The target was the UPF0122 protein E7676_05975 from Clostridia, and the sequence used may represent just one domain of it. Its binding site was a mostly helical surface, where a patch of leucines and phenylalanines lay among acidic side chains and arginines.

Target sequence: MFEKNMRFVYLLDFYAELLDEHVRGVMRAYYEDDLSLAEIAEDVGISRQGVRHLIKKGEEQLDFFEARLGLAKRDEELFEICKTIRSISEHLAKSEDFSADSKELLNISEAIMKGNQDVRESN

The starting design was a 66-residue minibinder that met the target with two helices.

Starting sequence: SDEALANFLKYERRLILTAEAYNELKAEESEDMSDEDKELLKKLKKLVPKSIARAAEARREYIRSQ

Co-folded model of the target and the binder:
Amino acid sequence: MFEKNMRFVYLLDFYAELLDEHVRGVMRAYYEDDLSLAEIAEDVGISRQGVRHLIKKGEEQLDFFEARLGLAKRDEELFEICKTIRSISEHLAKSEDFSADSKELLNISEAIMKGNQDVRESN
Amino acid sequence: SDEALANFLKYERRLILTAEAYNELKAEESEDMSDEDKELLKKLKKLVPKSIARAAEARREYIRSQ
């Protein structure tokens, strides 16, 4: 059985549009729709081995895009910065002088973290 | 809404990151650039306007949700 690395769900969110159309479709079916190799093979009209080849090709391309462009890593770094902003804003919210500004900062940091959370499926 | 704001900020981040990646790779462009990097640069150039359109759509949805 072919092992599924969920990191590629994350990379697809950044790079799906850089994949060739047919590779993109198979990768989304496999990683986003959770279809089996057999189900994809039936849908596309090729062998399971052909589906496996397309998935491997897509995974190699996603790894190349991330190695060269680093979009996912840079977005993760922003997420960590937002966690720091949240911590600072929570501290400032206890101050009478800065409570409104701290609430605005908390709202913005939470919205940024929520966007990343949807992609990463964090609890 | 909170969801519309999250989407707006997500796609603004994606636009900024994509444009920065394009500018960085474009600055490395040379006759010696690998064929793989040349192809990536072409793909990234096409992705920037798509990223702009997606961010604009998310912004419109956010404004409508207020």
């Amino acid at each position: 059985m072919f092992e599924k690395n969920m990191r590629f769900v994350y990379l697809l969110d950044f790079y799906a549009e850089l994949l060739d159309e047919h590779v993109r479709g198979v990768m989304r079916a496999y990683y986003e729709d959770d279809l089996s190799l057999a189900e994809i093979a039936e849908d596309v009209g090729i062998s399971r081995q052909g589906v496996r080849h397309l998935i491997k090709k897509g995974e190699e391309q996603l790894d190349f895009f991330e190695a060269r462009l680093g979009l996912a890593k840079r977005d993760e770094e922003l997420f960590e910065i937002c966690k720091t902003i949240r911590s600072i804003s929570e501290h400032l919210a206890k101050s009478e002088d800065f409570s409104a500004d701290s609430k605005e900062l908390l709202n913005i940091s939470e919205a940024i973290m929520k966007g990343n959370q949807d992609v990463r499926e964090s609890n | 809404s909170d969801e519309a704001l999250a989407n707006f900020l997500k796609y603004e981040r994606r636009l900024i990151l994509t444009a920065e990646a394009y500018n960085e790779l474009k600055a490395e462009e040379s006759e010696d650039m690998s064929d793989e990097d040349k192809e990536l640069l072409k793909k990234l150039k096409k992705l920037v306007p798509k990223s702009i359109a997606r961010a604009a759509e998310a912004r419109r949805e956010y404004i409508r949700s207020q």

Each round made one or two replacements in the best design so far. All structures and outcomes here were computed, and none was confirmed by experiment.

## Round 1: Leu40 to His

Leu40, in the binder's second helix, nestled against the target's Phe64, Phe65, Arg68 and Leu69. With histidine there, the design ranked far below the starting one in predicted binding. It could not be placed reliably on the target, probably because a polar ring suited this oily patch poorly.

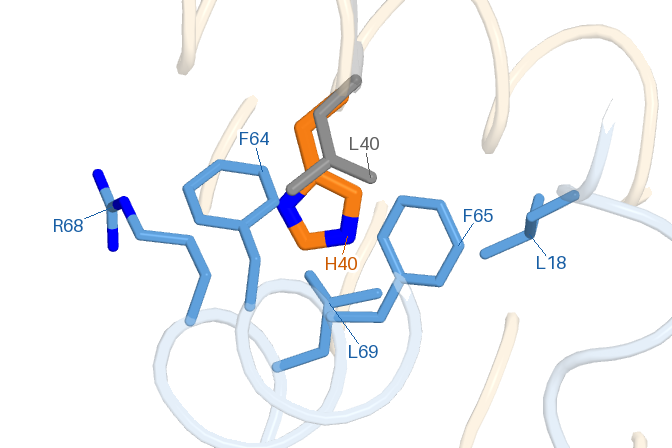
Leu40 to His overlaid on the earlier pose, with the old side chain gray, the new one orange, and target Leu18, Phe64, Phe65, Arg68 and Leu69 blue. These views use one predicted model apiece and draw its polar contacts as dashes; only those that persist from model to model count as bonds in the text.

## Round 2: Leu9 to Ile and Ala21 to Ser

In the binder's first helix, Leu9 rested on target Ile112, while Ala21 grazed target Leu69, Leu71 and Arg74. Together, the replacements yielded a much looser predicted binder. No dependable arrangement emerged. Both new residues are less inclined to form helices than the originals, which may have mattered, but their effects could not be separated.

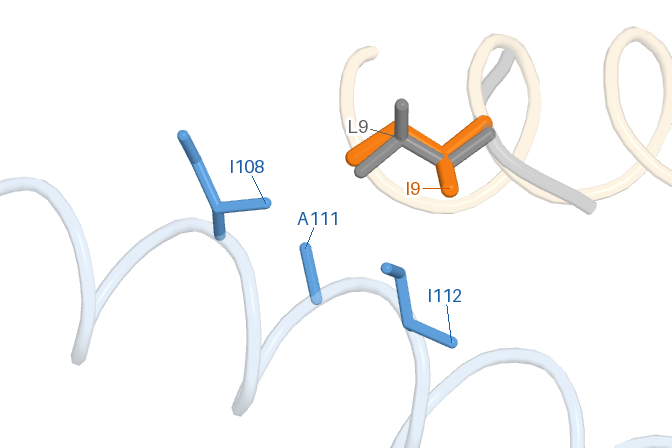
Leu9 to Ile beside target Ile108, Ala111 and Ile112.

## Round 3: Leu9 to Ser and Ala21 to Tyr

The same binder positions changed again, shrinking the side chain on target Ile112 and enlarging the one near target Leu69. The modelled interaction was strongly disfavored, and the binder's position became uncertain. Lost hydrophobic contact at position 9 or crowding at position 21 could have been responsible.

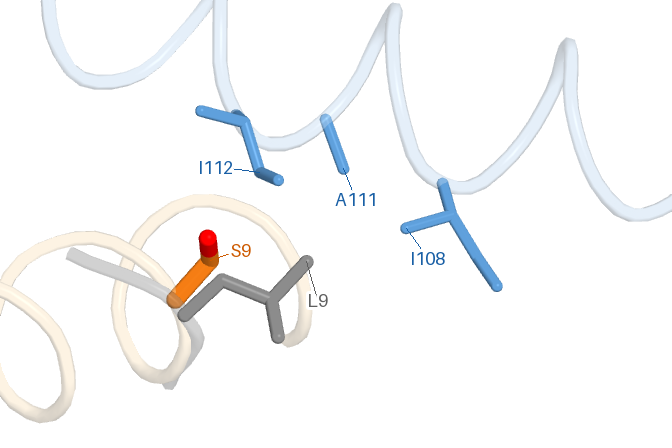
Leu9 to Ser overlaid on the earlier pose, near target Ile108, Ala111 and Ile112.

## Round 4: Arg14 to Tyr and Glu36 to Asp

Arg14, in the binder's first helix, formed a salt bridge with target Asp13, hydrogen-bonded to its backbone and leaned on target Phe14. Glu36, in the second helix, touched target Phe64. Predicted affinity went down.

Asp36 kept the Phe64 contact, and Tyr14 lay against Phe14 and bonded to its backbone. However, neither Tyr14 nor binder Lys10 paired with Asp13, suggesting that lost charge pairing was the cost.

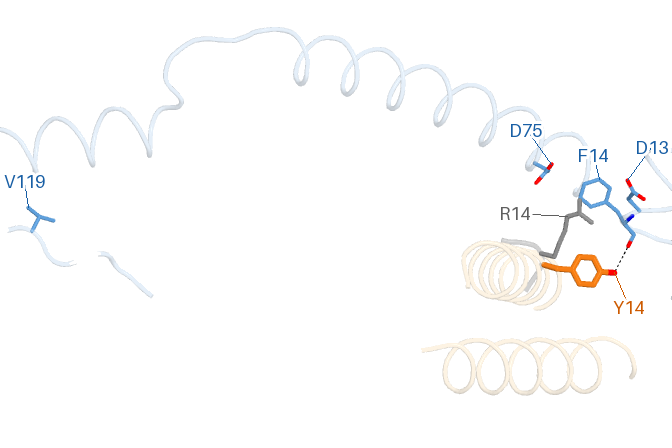
Arg14 to Tyr among target Asp13, Phe14, Asp75 and Val119.

## Round 5: Asp37 to Tyr

Asp37, in the binder's second helix, sat against target Arg68 and formed a salt bridge with it. Computed engagement of the target waned with tyrosine. The ring still touched Arg68 but offered no negative charge, a likely reason for the decline. Binder Glu28 also lost its bridge to Arg68, and binder Glu36 left target Phe64.

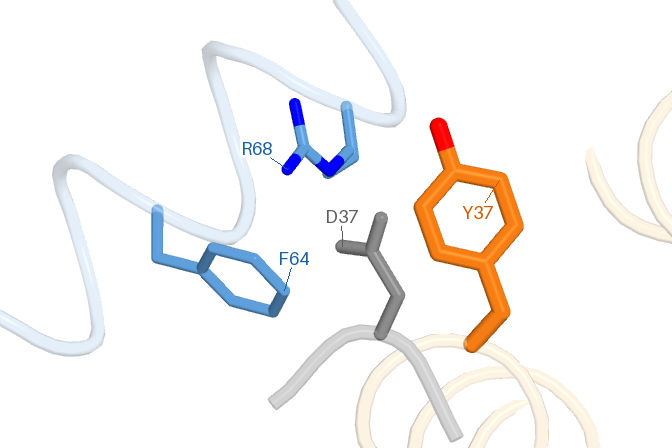
Asp37 to Tyr beside target Phe64 and Arg68.

## Round 6: Arg14 to Lys

This replacement kept the binder's positive charge next to target Asp13 and Phe14. Predicted binding was worse than that of the best design so far, with no trustworthy placement. Charge alone was apparently insufficient, perhaps because lysine lacks arginine's reach and its flat, hydrogen-bonding tip.

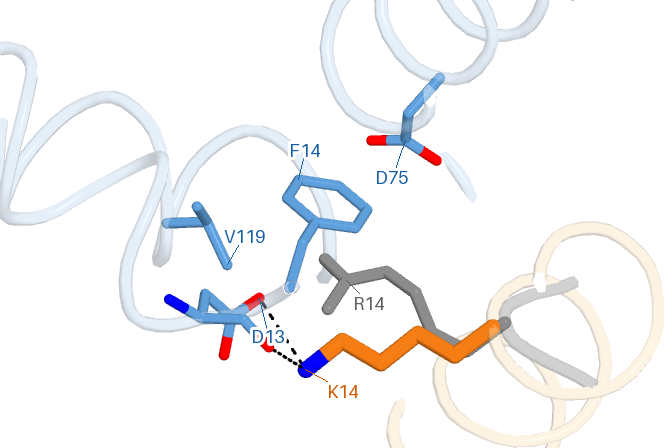
Arg14 to Lys among target Asp13, Phe14, Asp75 and Val119.

## Round 7: Arg14 to Tyr

Tyrosine again replaced the arginine that held target Asp13 and Phe14, now with binder Glu36 intact. The variant ranked below the best design so far as a predicted binder. Its contacts were too uncertain to read, but the result indicated that tyrosine could lower the ranking without its partner from round 4.

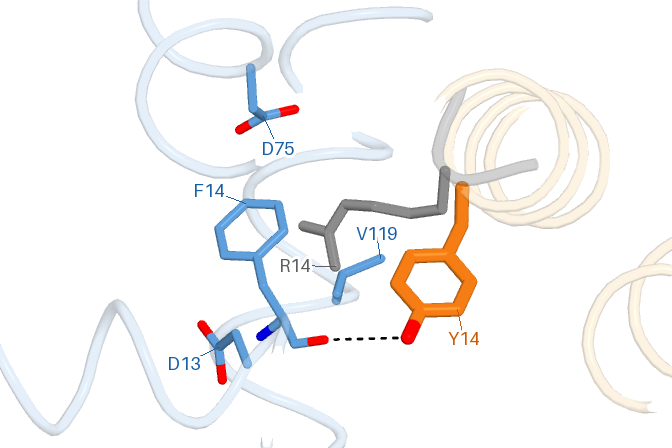
Arg14 to Tyr with target Asp13, Phe14, Asp75 and Val119.

## Round 8: Ala21 to Phe and Leu25 to Met

Both first-helix residues made only glancing contact, Ala21 with target Leu69, Leu71 and Arg74, and Leu25 with target Arg68. The pair of replacements gave a far looser binder in the prediction, and no clear binding position. The phenylalanine may have been too bulky, though the methionine could also have contributed.

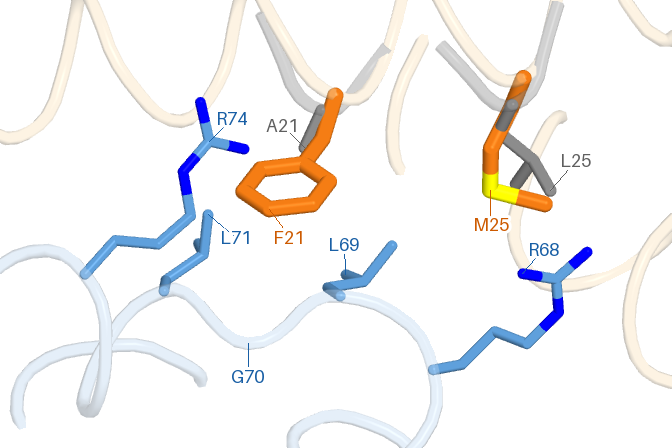
Ala21 to Phe and Leu25 to Met overlaid on the earlier pose, near target Arg68, Leu69, Leu71 and Arg74.

## Round 9: Glu24 to Pro

Glu24, in the binder's first helix, formed a salt bridge with target Arg74. With proline, the computed interaction was heavily disfavored and the complex poorly defined. Proline cannot donate the backbone hydrogen bond that a helix relies on, so it probably distorted the helix as well as removing the charge.

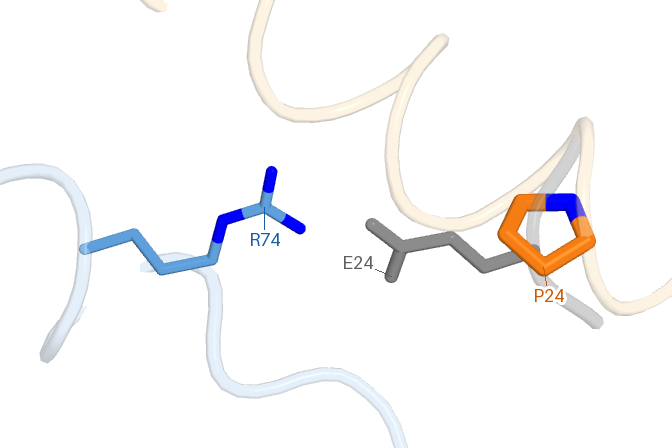
Glu24 to Pro overlaid on the earlier pose, beside target Arg74.

## Round 10: Leu25 to Tyr

Binder Leu25, which just brushed target Arg68, now changed alone. Expected affinity fell, leaving the starting design still in place. Without a reliable arrangement of the variant on the target, contacts could not explain the loss.

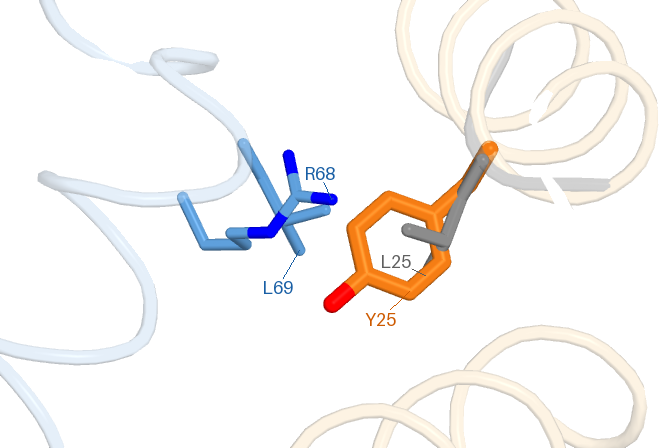
Leu25 to Tyr overlaid on the earlier pose, near target Arg68 and Leu69.

## Round 11: Phe8 to Tyr and Ser51 to Arg

Neither Phe8 in the binder's first helix nor Ser51 in its second had any lasting contact with the target. Predicted engagement intensified, and both replacements were carried forward.

Tyr8 stayed out of the interface, while Arg51 formed a salt bridge with target Glu17 and a hydrogen bond to the backbone of target Phe14. Binder Ala21 settled onto target Leu69, although binder Lys10 and Arg54 lost their respective bridges to target Asp13 and Glu17. Arg51's new bonds offered a plausible explanation, but neither replacement was tested alone.

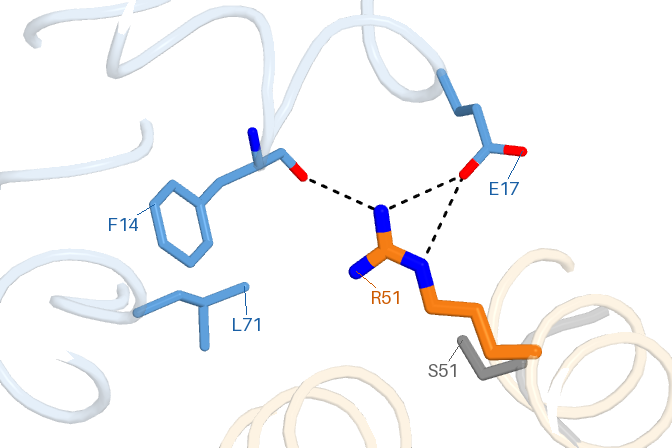
Ser51 to Arg near target Phe14, Glu17 and Leu71, with the old binder overlaid on the new pose.

## Round 12: Asp37 to Glu

This replacement lengthened the acidic binder side chain paired with target Arg68. Modelled binding was on par with that of the best design so far, and Asp37 stayed. Glutamate preserved both the packing and the salt bridge. Set beside the tyrosine of round 5, it suggested that charge mattered more here than exact length.

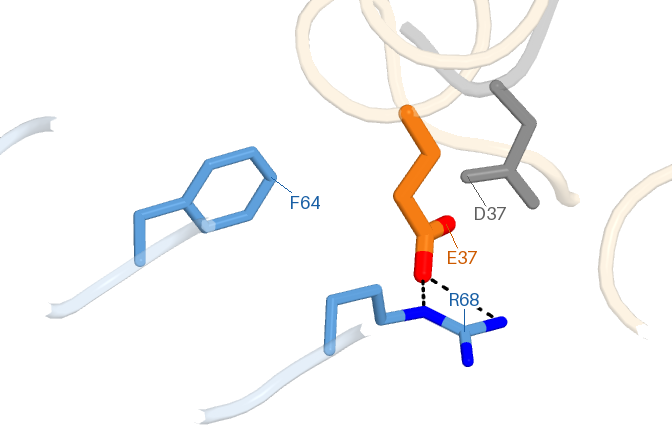
Asp37 to Glu beside target Phe64 and Arg68.

## Round 13: Leu15 to Thr

Leu15, in the binder's first helix, did not consistently touch the target. With threonine, the design ranked alongside the best design so far in predicted binding and was not kept. Thr15 found no regular partner either, which probably explained the indifference.

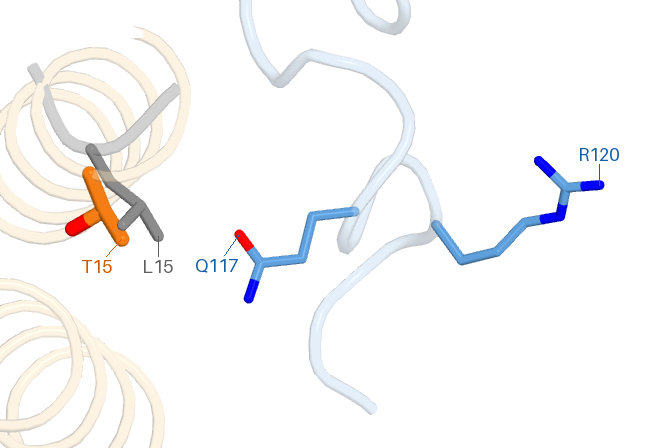
Leu15 to Thr with target Gln117 and Arg120.

## Round 14: Thr18 to Ser and Glu24 to Gln

In the binder's first helix, Thr18 skimmed target Leu71 and Glu24 paired with target Arg74. The replacements yielded a looser predicted binder. Ser18 still skimmed Leu71, but neutral Gln24 lost the salt bridge, and binder Ala21 no longer packed against target Leu69. Either loss might have contributed, and neither replacement could be singled out.

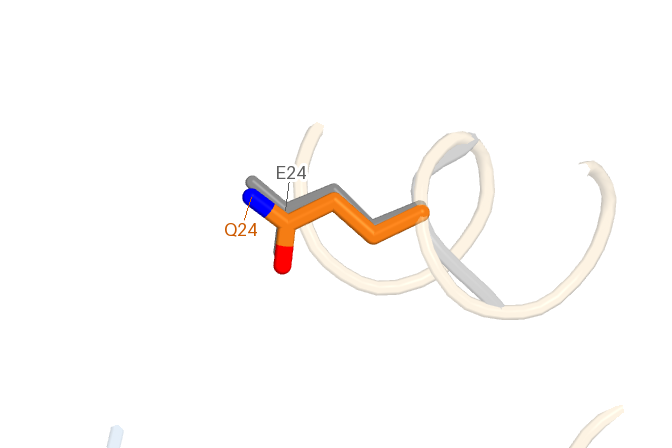
Glu24 to Gln, with the old binder overlaid on the new pose and no target residue close enough to draw.

## Round 15: Ala21 to Lys

Binder Ala21 by now rested on target Leu69. With lysine, the modelled interaction was disfavored. Lys21 still reached Leu69, but binder Leu40 lost contact with target Phe64, hinting that the long, charged side chain disturbed the neighboring hydrophobic fit.

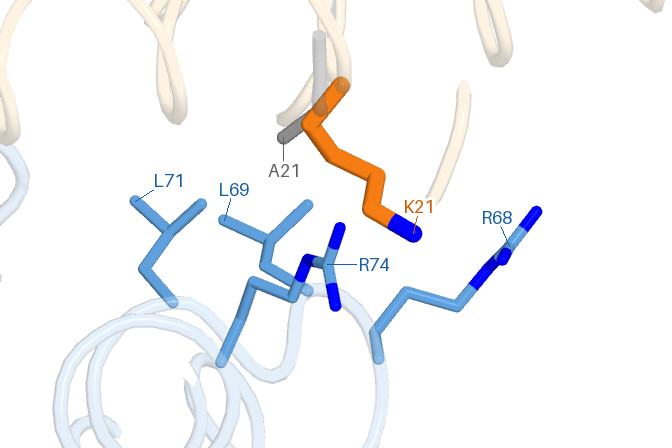
Ala21 to Lys among target Arg68, Leu69, Leu71 and Arg74.

## Round 16: Leu17 to Phe

Leu17, in the binder's first helix, lay across target Arg74 and Asp75. Predicted affinity went up, and Phe17 was carried forward. The ring kept those contacts and extended to target Leu78, while binder Lys10 regained its bridge to target Asp13. The broader side chain probably covered this stretch of helix more fully.

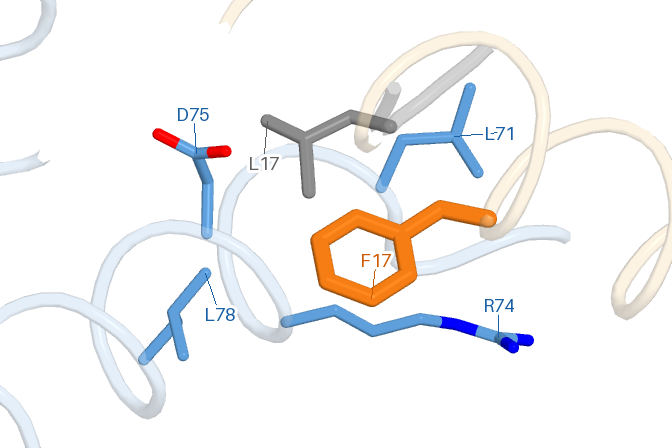
Leu17 to Phe beside target Leu71, Arg74, Asp75 and Leu78.

## Round 17: Arg14 to Lys and Arg51 to Ser

Binder Arg14 and Arg51 paired with target Asp13 and Glu17 respectively, and both contacted target Phe14. Computed engagement waned sharply, so the arginines stayed.

Lys14 held on to Asp13 but lost Phe14, and Ser51 made no lasting contact. Binder Arg54 came to rest on Glu17, while binder Lys10 lost its salt bridge. Weaker anchoring across this acidic patch was the likely cause, with each replacement's share unknown.

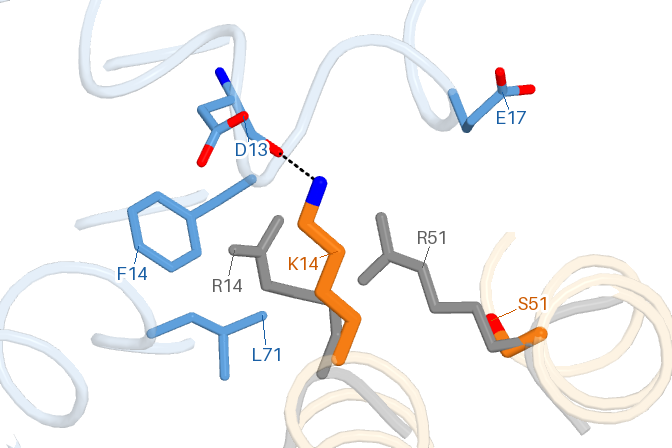
Arg14 to Lys and Arg51 to Ser near target Asp13, Phe14, Glu17 and Leu71.

## Round 18: Ile52 to Arg

Ile52, in the binder's second helix, had no regular partner on the target. Predicted binding with arginine was better than that of the best design so far, and the replacement was kept. Arg52 made no consistent contact either, and binder Glu24 lost its bridge to target Arg74, so the contacts did not explain the gain.

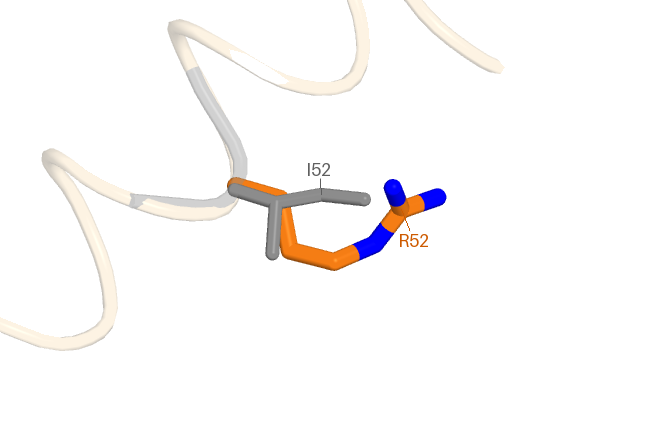
Ile52 to Arg, with the old binder overlaid on the new pose and no target residue close enough to draw.

## The final design

The overall best design combined Phe8 to Tyr, Leu17 to Phe, Ser51 to Arg and Ile52 to Arg. It ranked far above the start in predicted binding, with a confidently modelled interface.

Final sequence: SDEALANYLKYERRLIFTAEAYNELKAEESEDMSDEDKELLKKLKKLVPKRRARAAEARREYIRSQ

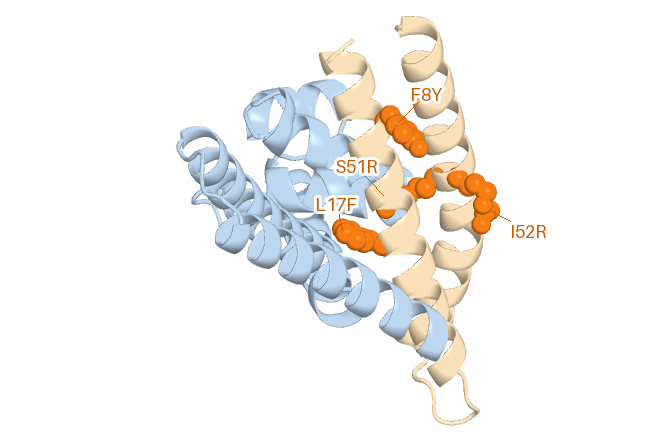
The final complex, with the target pale blue, the binder pale orange and the replaced side chains as orange spheres.

## What this target wanted

The predictions favored a hydrophobic center with matched charges around it. Binder Leu40, Leu44 and Leu47 together covered target Leu18, Phe64, Phe65 and Leu69. A small alanine suited binder position 21, and phenylalanine outranked leucine at position 17, against target Arg74 and Asp75.

Arginines were favored at binder positions 14 and 51, where they combined salt bridges to target Asp13 and Glu17 with backbone hydrogen bonds. Binder Lys10, Arg13 and Lys43 paired with target Asp13, Asp75 and Asp20, respectively. Acidic residues met the target's arginines: binder Glu28 and either acid at position 37 faced Arg68, while binder Glu20 faced Arg74 and Arg120. Arginine was also preferred at binder position 52, for no reason evident in the contacts.

The predictions argued against a polar ring at binder position 40, lysine or tyrosine at 14, tyrosine at 25 or 37, larger side chains at 21, and proline within the helix at 24.